Editing a minibinder against TsaE

A phenylalanine on a loop of the tRNA threonylcarbamoyladenosine biosynthesis protein TsaE marks the site considered here. Beside it run a strand and a helix bearing several glutamates. The starting design, an 86-residue minibinder, pairs its second strand with that target strand and rests its first helix against the loop. All structures and binding effects below are computed predictions, not measurements.

Target sequence: MFTVISHSPEETWELAKRLAPMLSRGDVINLCGDLGAGKTVFAKGLADGLGIDEPVTSPTFTIVKEYQGNPPFYHFDVYRLSSPDELEELGADEYFYGDGVTVIEWGDKVEELLPDIRLEIKMIRLVDDDFRRLEVLPYGNEWERKVKEWLVAGS

Starting design: GFLWIVFEDDDGNRVIFRVEADELAEGREVLFREHDPRKRYRIVAILYEKHFRSLEEVRETIERARELFAPLRSFAEVEIRFIPRQ

The two are predicted to dock like this:
Amino acid sequence: MFTVISHSPEETWELAKRLAPMLSRGDVINLCGDLGAGKTVFAKGLADGLGIDEPVTSPTFTIVKEYQGNPPFYHFDVYRLSSPDELEELGADEYFYGDGVTVIEWGDKVEELLPDIRLEIKMIRLVDDDFRRLEVLPYGNEWERKVKEWLVAGS
Amino acid sequence: GFLWIVFEDDDGNRVIFRVEADELAEGREVLFREHDPRKRYRIVAILYEKHFRSLEEVRETIERARELFAPLRSFAEVEIRFIPRQ
Repeated sequence: MFTVISHSPEETWELAKRLAPMLSRGDVINLCGDLGAGKTVFAKGLADGLGIDEPVTSPTFTIVKEYQGNPPFYHFDVYRLSSPDELEELGADEYFYGDGVTVIEWGDKVEELLPDIRLEIKMIRLVDDDFRRLEVLPYGNEWERKVKEWLVAGS
Repeated sequence: GFLWIVFEDDDGNRVIFRVEADELAEGREVLFREHDPRKRYRIVAILYEKHFRSLEEVRETIERARELFAPLRSFAEVEIRFIPRQ
């Protein structure tokens, strides 16, 4: 587990943007944390680093949005789901095990459906309004190497 | 009951809504405010759960959804599927 302190939304966004070049087709990133913890800011930074041209938002009622890119970018927000079964019935496996990069917000609500090999980031609001603690949990050897390059070597 | 509305842009990229029948007007407002104005979306599927009271209620709800989202785009067809919950 790695811990990073972000001092602003801009730092969170830049941190996410720096991860994007290390992403491969089929990578899944789970963002956890309360409302306002910076999950969507992180998702926007990833999308920008991947060259996604359209705005990335997480509006009410949207469960999944596909963004054109190489690789394709898939953004999930499962906050409104009542159970993991609803996501499974949608056919989420086609995204999680498919050819794009998937970012899921609130994925702890559907953890049993997520791939074992994934990146997990828990985002925690600190006392300062703009400060966040990011707890970075790589699952799998490939993710461990990526996270070291991202957070240790990529200084 | 909940509807799952699948929108698709001209490049084949999808947006999937999950909305209650009584939230359709709010869902339309959100889509109009939050969508990329450079994109055009069409409805390619509407899916629903069996907890509606009747097939007539389902058809009426689907028709209302189509009317509310029609100004955003035109579409050639809508696939209607019944997804029973077991």

Each step makes an edit to the incumbent, the best design so far.

Q: Does E34M improve, impair or maintain binding?

A: It likely impairs binding greatly. Binder E34, in the first helix, rests against target P59. Methionine removes the charge while keeping a similar length, yet the variant finds no reliable placement.

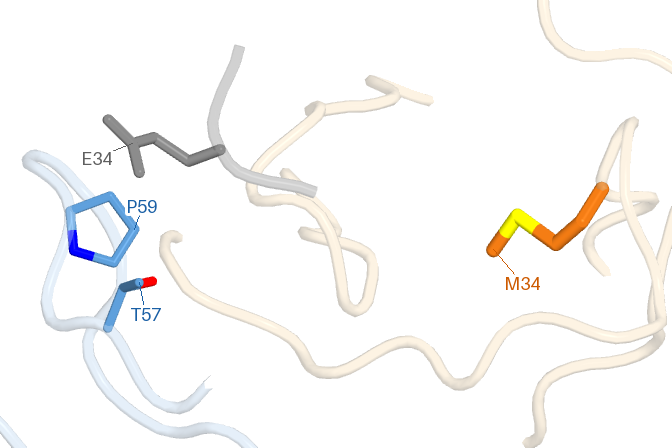
E34M is overlaid on the incumbent's pose near target T57 and P59, with the old side chain gray, the new one orange and target residues blue. Dashes in these pictures mark polar contacts in a single prediction; some don't hold up in repeat predictions, and the text doesn't count them.

Q: Is D36G tolerated without loss of affinity?

A: Yes, and predicted affinity even improves. Binder loop residue D36 touches target E54 and P55, putting like charges together. Glycine keeps no steady contact, but probably relieves the repulsion from E54. Binder H35 gains a hydrogen bond to target T62, and binder R38 settles against target P55. D36G is carried forward.

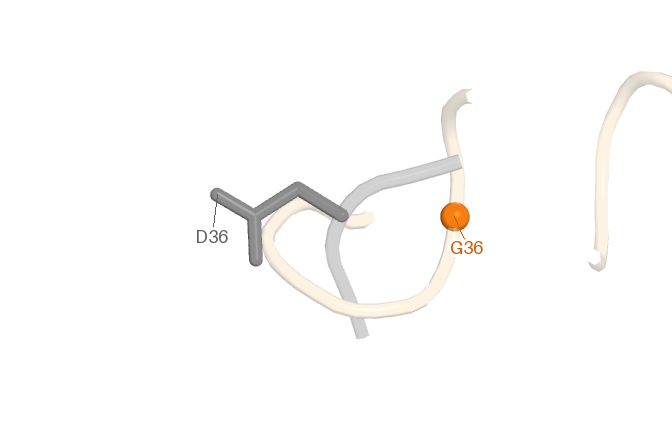
D36G is shown with the old binder laid onto the new pose and no target residue close enough to draw.

Q: What happens to binding in the V15T variant?

A: It likely goes down. Binder V15, in the second strand, lies against target K65, whereas threonine only grazes target T62, V64 and K65. The contacts just gained disappear, as does a salt bridge from binder R85 to target E89. A nonpolar group may better suit the lysine's hydrocarbon stem.

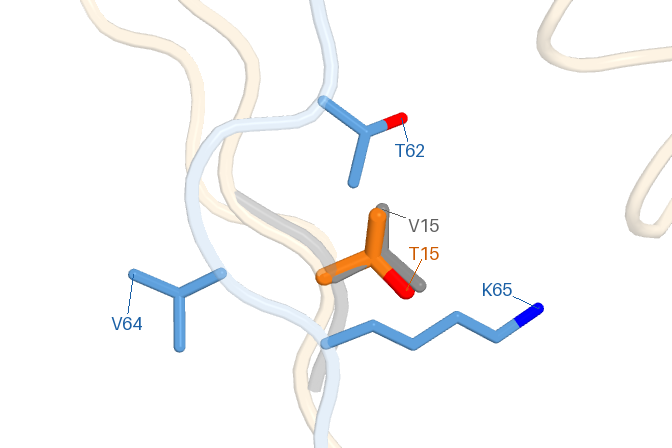
V15T is shown with target T62, V64 and K65.

Q: Is the E34A version a better binder than the incumbent?

A: No, it is predicted to be far poorer. Alanine cuts back the binder side chain that reaches target P59, and no dependable complex emerges, even though alanine generally suits helices.

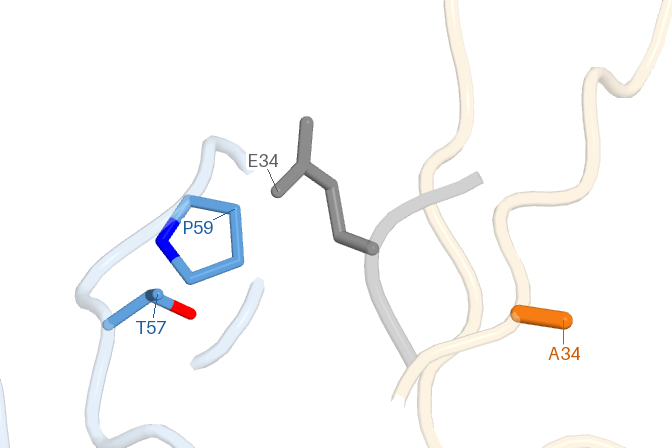
E34A is overlaid on the incumbent's pose near target T57 and P59.

Q: Does F17A damage binding to the target?

A: It does; modelled binding suffers badly. Binder F17, in the second strand, sits against target F61 and T62. Without the ring the placement becomes uncertain, suggesting that its broad nonpolar surface helps anchor the strand.

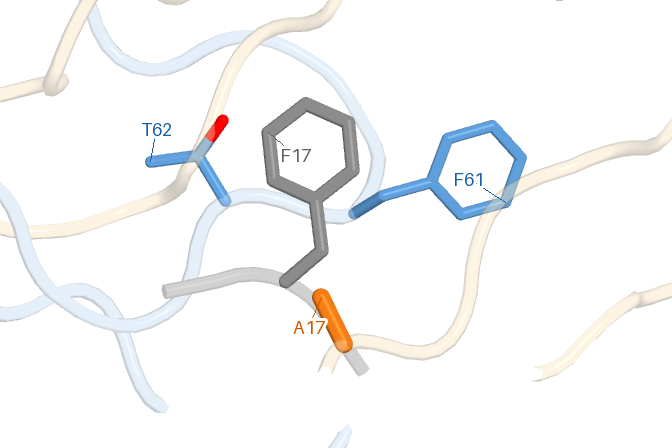
F17A is overlaid on the incumbent's pose beside target F61 and T62.

Q: If R85K were made, would binding suffer?

A: No, it would be expected to hold steady. Binder loop residue R85 forms a salt bridge with target E89, while lysine keeps the charge but no lasting contact. That bridge appears dispensable. The incumbent stays.

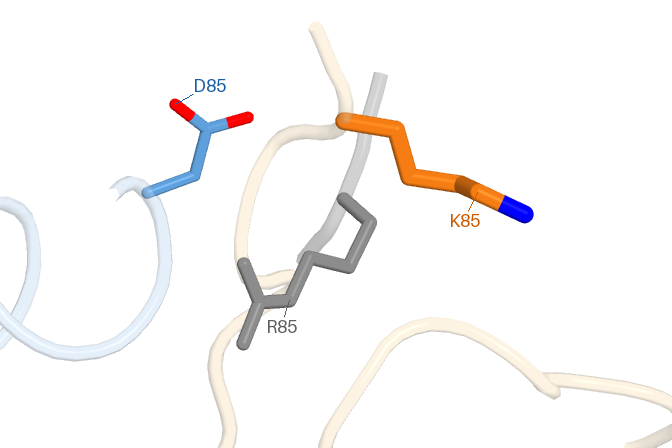
R85K is shown near target D85, with the old binder laid onto the new pose.

Q: Does R38Q improve, impair or maintain binding?

A: It likely maintains binding. Binder loop residue R38 leans on target E54 and P55. Neutral glutamine lets go of both, and binder R85 loses its bridge to target E89, apparently at little cost. The edit is not kept.

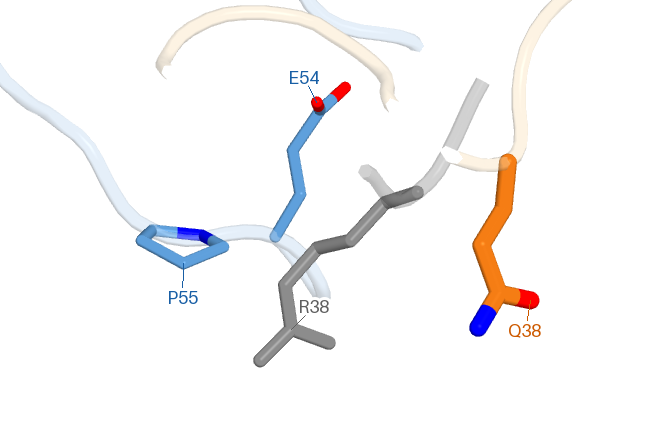
R38Q is shown with target E54 and P55.

Q: Is V30P tolerated without loss of affinity?

A: No, predicted affinity drops sharply. Binder V30 touches target F61 from the first helix, and the variant has no convincing bound arrangement. Proline lacks a backbone amide hydrogen and probably distorts the helix.

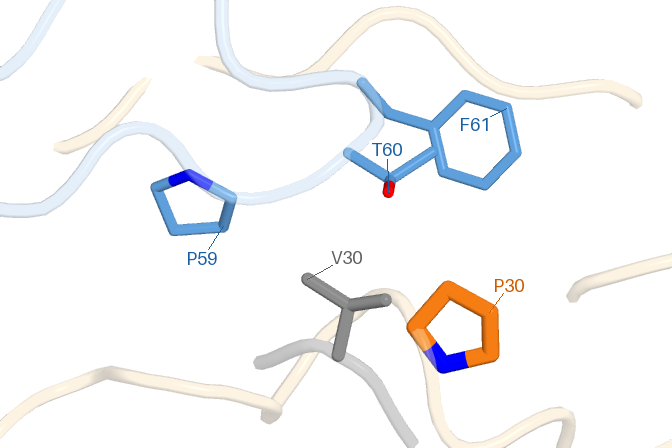
V30P is shown with target P59, T60 and F61.

Q: What happens to binding in the V15R variant?

A: It likely goes down steeply. The binder valine against target K65 becomes a long, positive side chain, and no reliable placement remains. Crowding and repulsion from the lysine are plausible causes. Together with V15T, this suggests a preference for compact, nonpolar residues here.

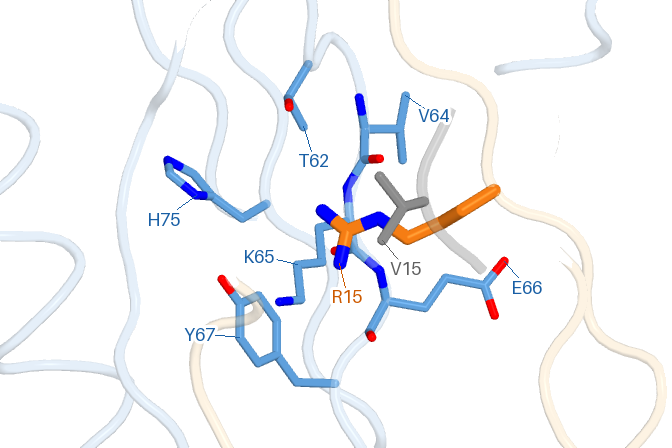
V15R is overlaid on the incumbent's pose among target T62, V64, K65, E66, Y67 and H75.

Q: Does the N13D version bind better than the incumbent?

A: No, it is computed to bind much more poorly. Binder N13, in the second strand, touches target E66 and hydrogen bonds to target Q68. Aspartate leaves the docking unsettled, perhaps because it cannot donate that bond and brings negative charge near E66.

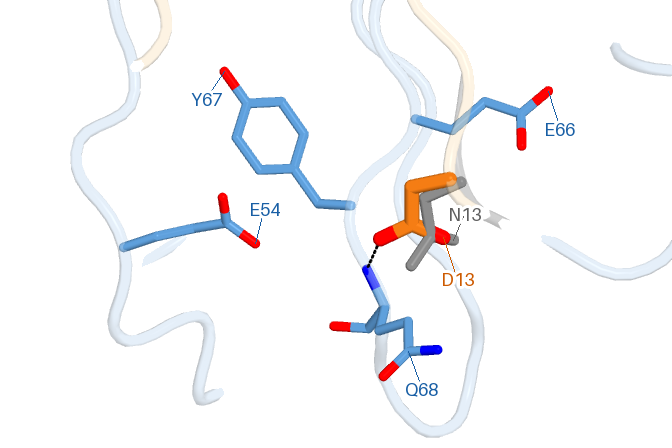
N13D is shown with target E54, E66, Y67 and Q68.

Q: Does E34W damage binding?

A: It does, severely, in the prediction. A bulky ring replaces the binder glutamate against target P59, and no trustworthy complex results. Small, flexible and aromatic replacements all fare badly, which the proline contact alone does not explain.

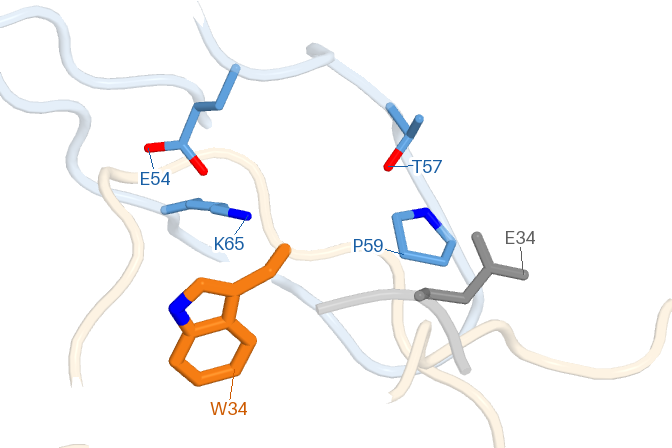
E34W is overlaid on the incumbent's pose near target E54, T57, P59 and K65.

Q: If R38D were made, would binding suffer?

A: No, predicted binding holds steady. As with glutamine, this binder position releases target E54 and P55, and binder R85 loses its salt bridge. Tolerance of reversed charge suggests that position 38 contributes little. The incumbent is unchanged.

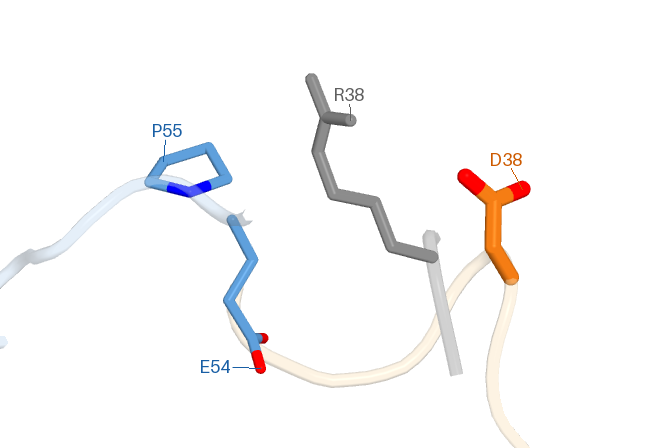
R38D is shown with target E54 and P55.

Q: Does R14Y improve, impair or maintain binding?

A: It likely impairs binding heavily. Binder R14, in the second strand, lies against target E66 and pairs with it through backbone hydrogen bonds. Tyrosine could in principle keep those bonds, yet gives no dependable placement, so a flexible, positive side chain seems to matter beside this glutamate.

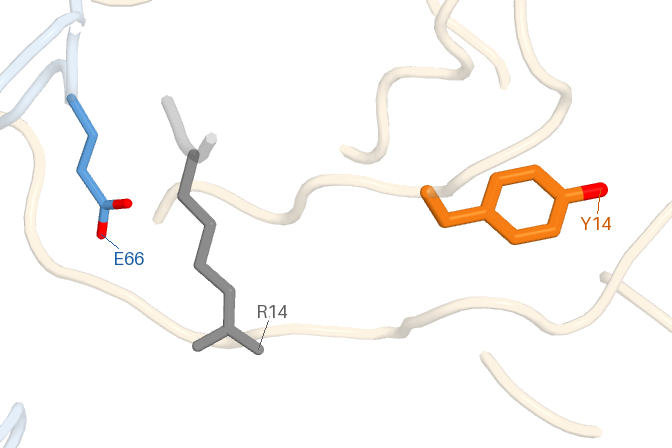
R14Y is overlaid on the incumbent's pose beside target E66.

Q: Is V30E tolerated without loss of affinity?

A: Yes, and predicted affinity improves greatly. Where binder V30 touches only target F61, glutamate lies along target P59, T60 and F61. It hydrogen bonds to the backbone of target T60, F61 and T62, and to the T62 side chain. The loop's amide groups probably make a good cradle for a carboxylate.

Elsewhere, binder F2 meets target E86, binder W4 trades contact with target I63 for a hydrogen bond to target E89, and binder R14 gains a salt bridge with target E66. Binder H35 loses its hydrogen bonds to target T62 and K65. V30E is carried forward.

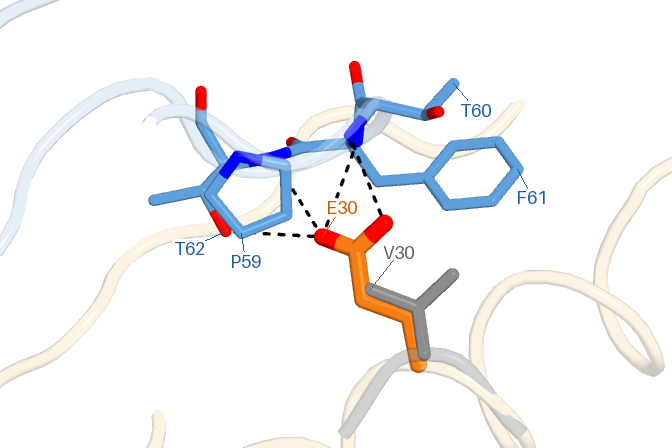
V30E is shown with target P59, T60, F61 and T62.

Q: What happens to binding in the G27A variant?

A: It likely falls a long way. Binder G27, in the first helix, only brushes target F61, while alanine presses against it. The new contacts of binder F2, W4 and R14 vanish. Binder W4 returns to target I63, binder H35 bonds to target T62 again, and binder R18 gains a backbone hydrogen bond with target R80. The added methyl may shift a close fit around F61. The edit is dropped.

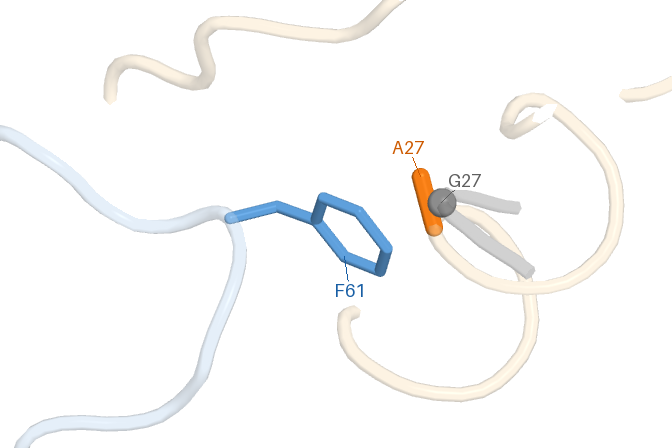
G27A is shown with target F61.

The best design is D36G+V30E, predicted to bind far better than the start, with a confidently modelled interface.

Final design: GFLWIVFEDDDGNRVIFRVEADELAEGREELFREHGPRKRYRIVAILYEKHFRSLEEVRETIERARELFAPLRSFAEVEIRFIPRQ

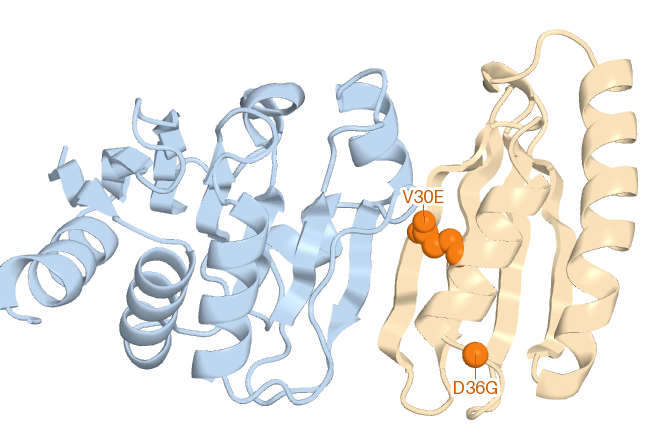
The final complex shows the target in pale blue and the binder in pale orange, with the D36G+V30E positions as orange spheres.

The predictions favor a binder strand paired with the target backbone from F61 to E66. Along it, they prefer a neutral amide at binder position 13, arginine at 14, a compact nonpolar residue at 15 and an aromatic ring at 17. Binder W4, I16 and R18 also line the interface, although no step tests them.

In the binder's first helix, they favor glycine at 27 beside target F61, glutamate at 30 to hydrogen bond with the target loop, and glutamate at 34 by target P59. Binder positions 38 and 85 tolerate the edits tried, and glycine is preferred to aspartate at 36. The predictions argue against proline at binder position 30, added bulk at 27, and like charges facing target E54, K65 or E66.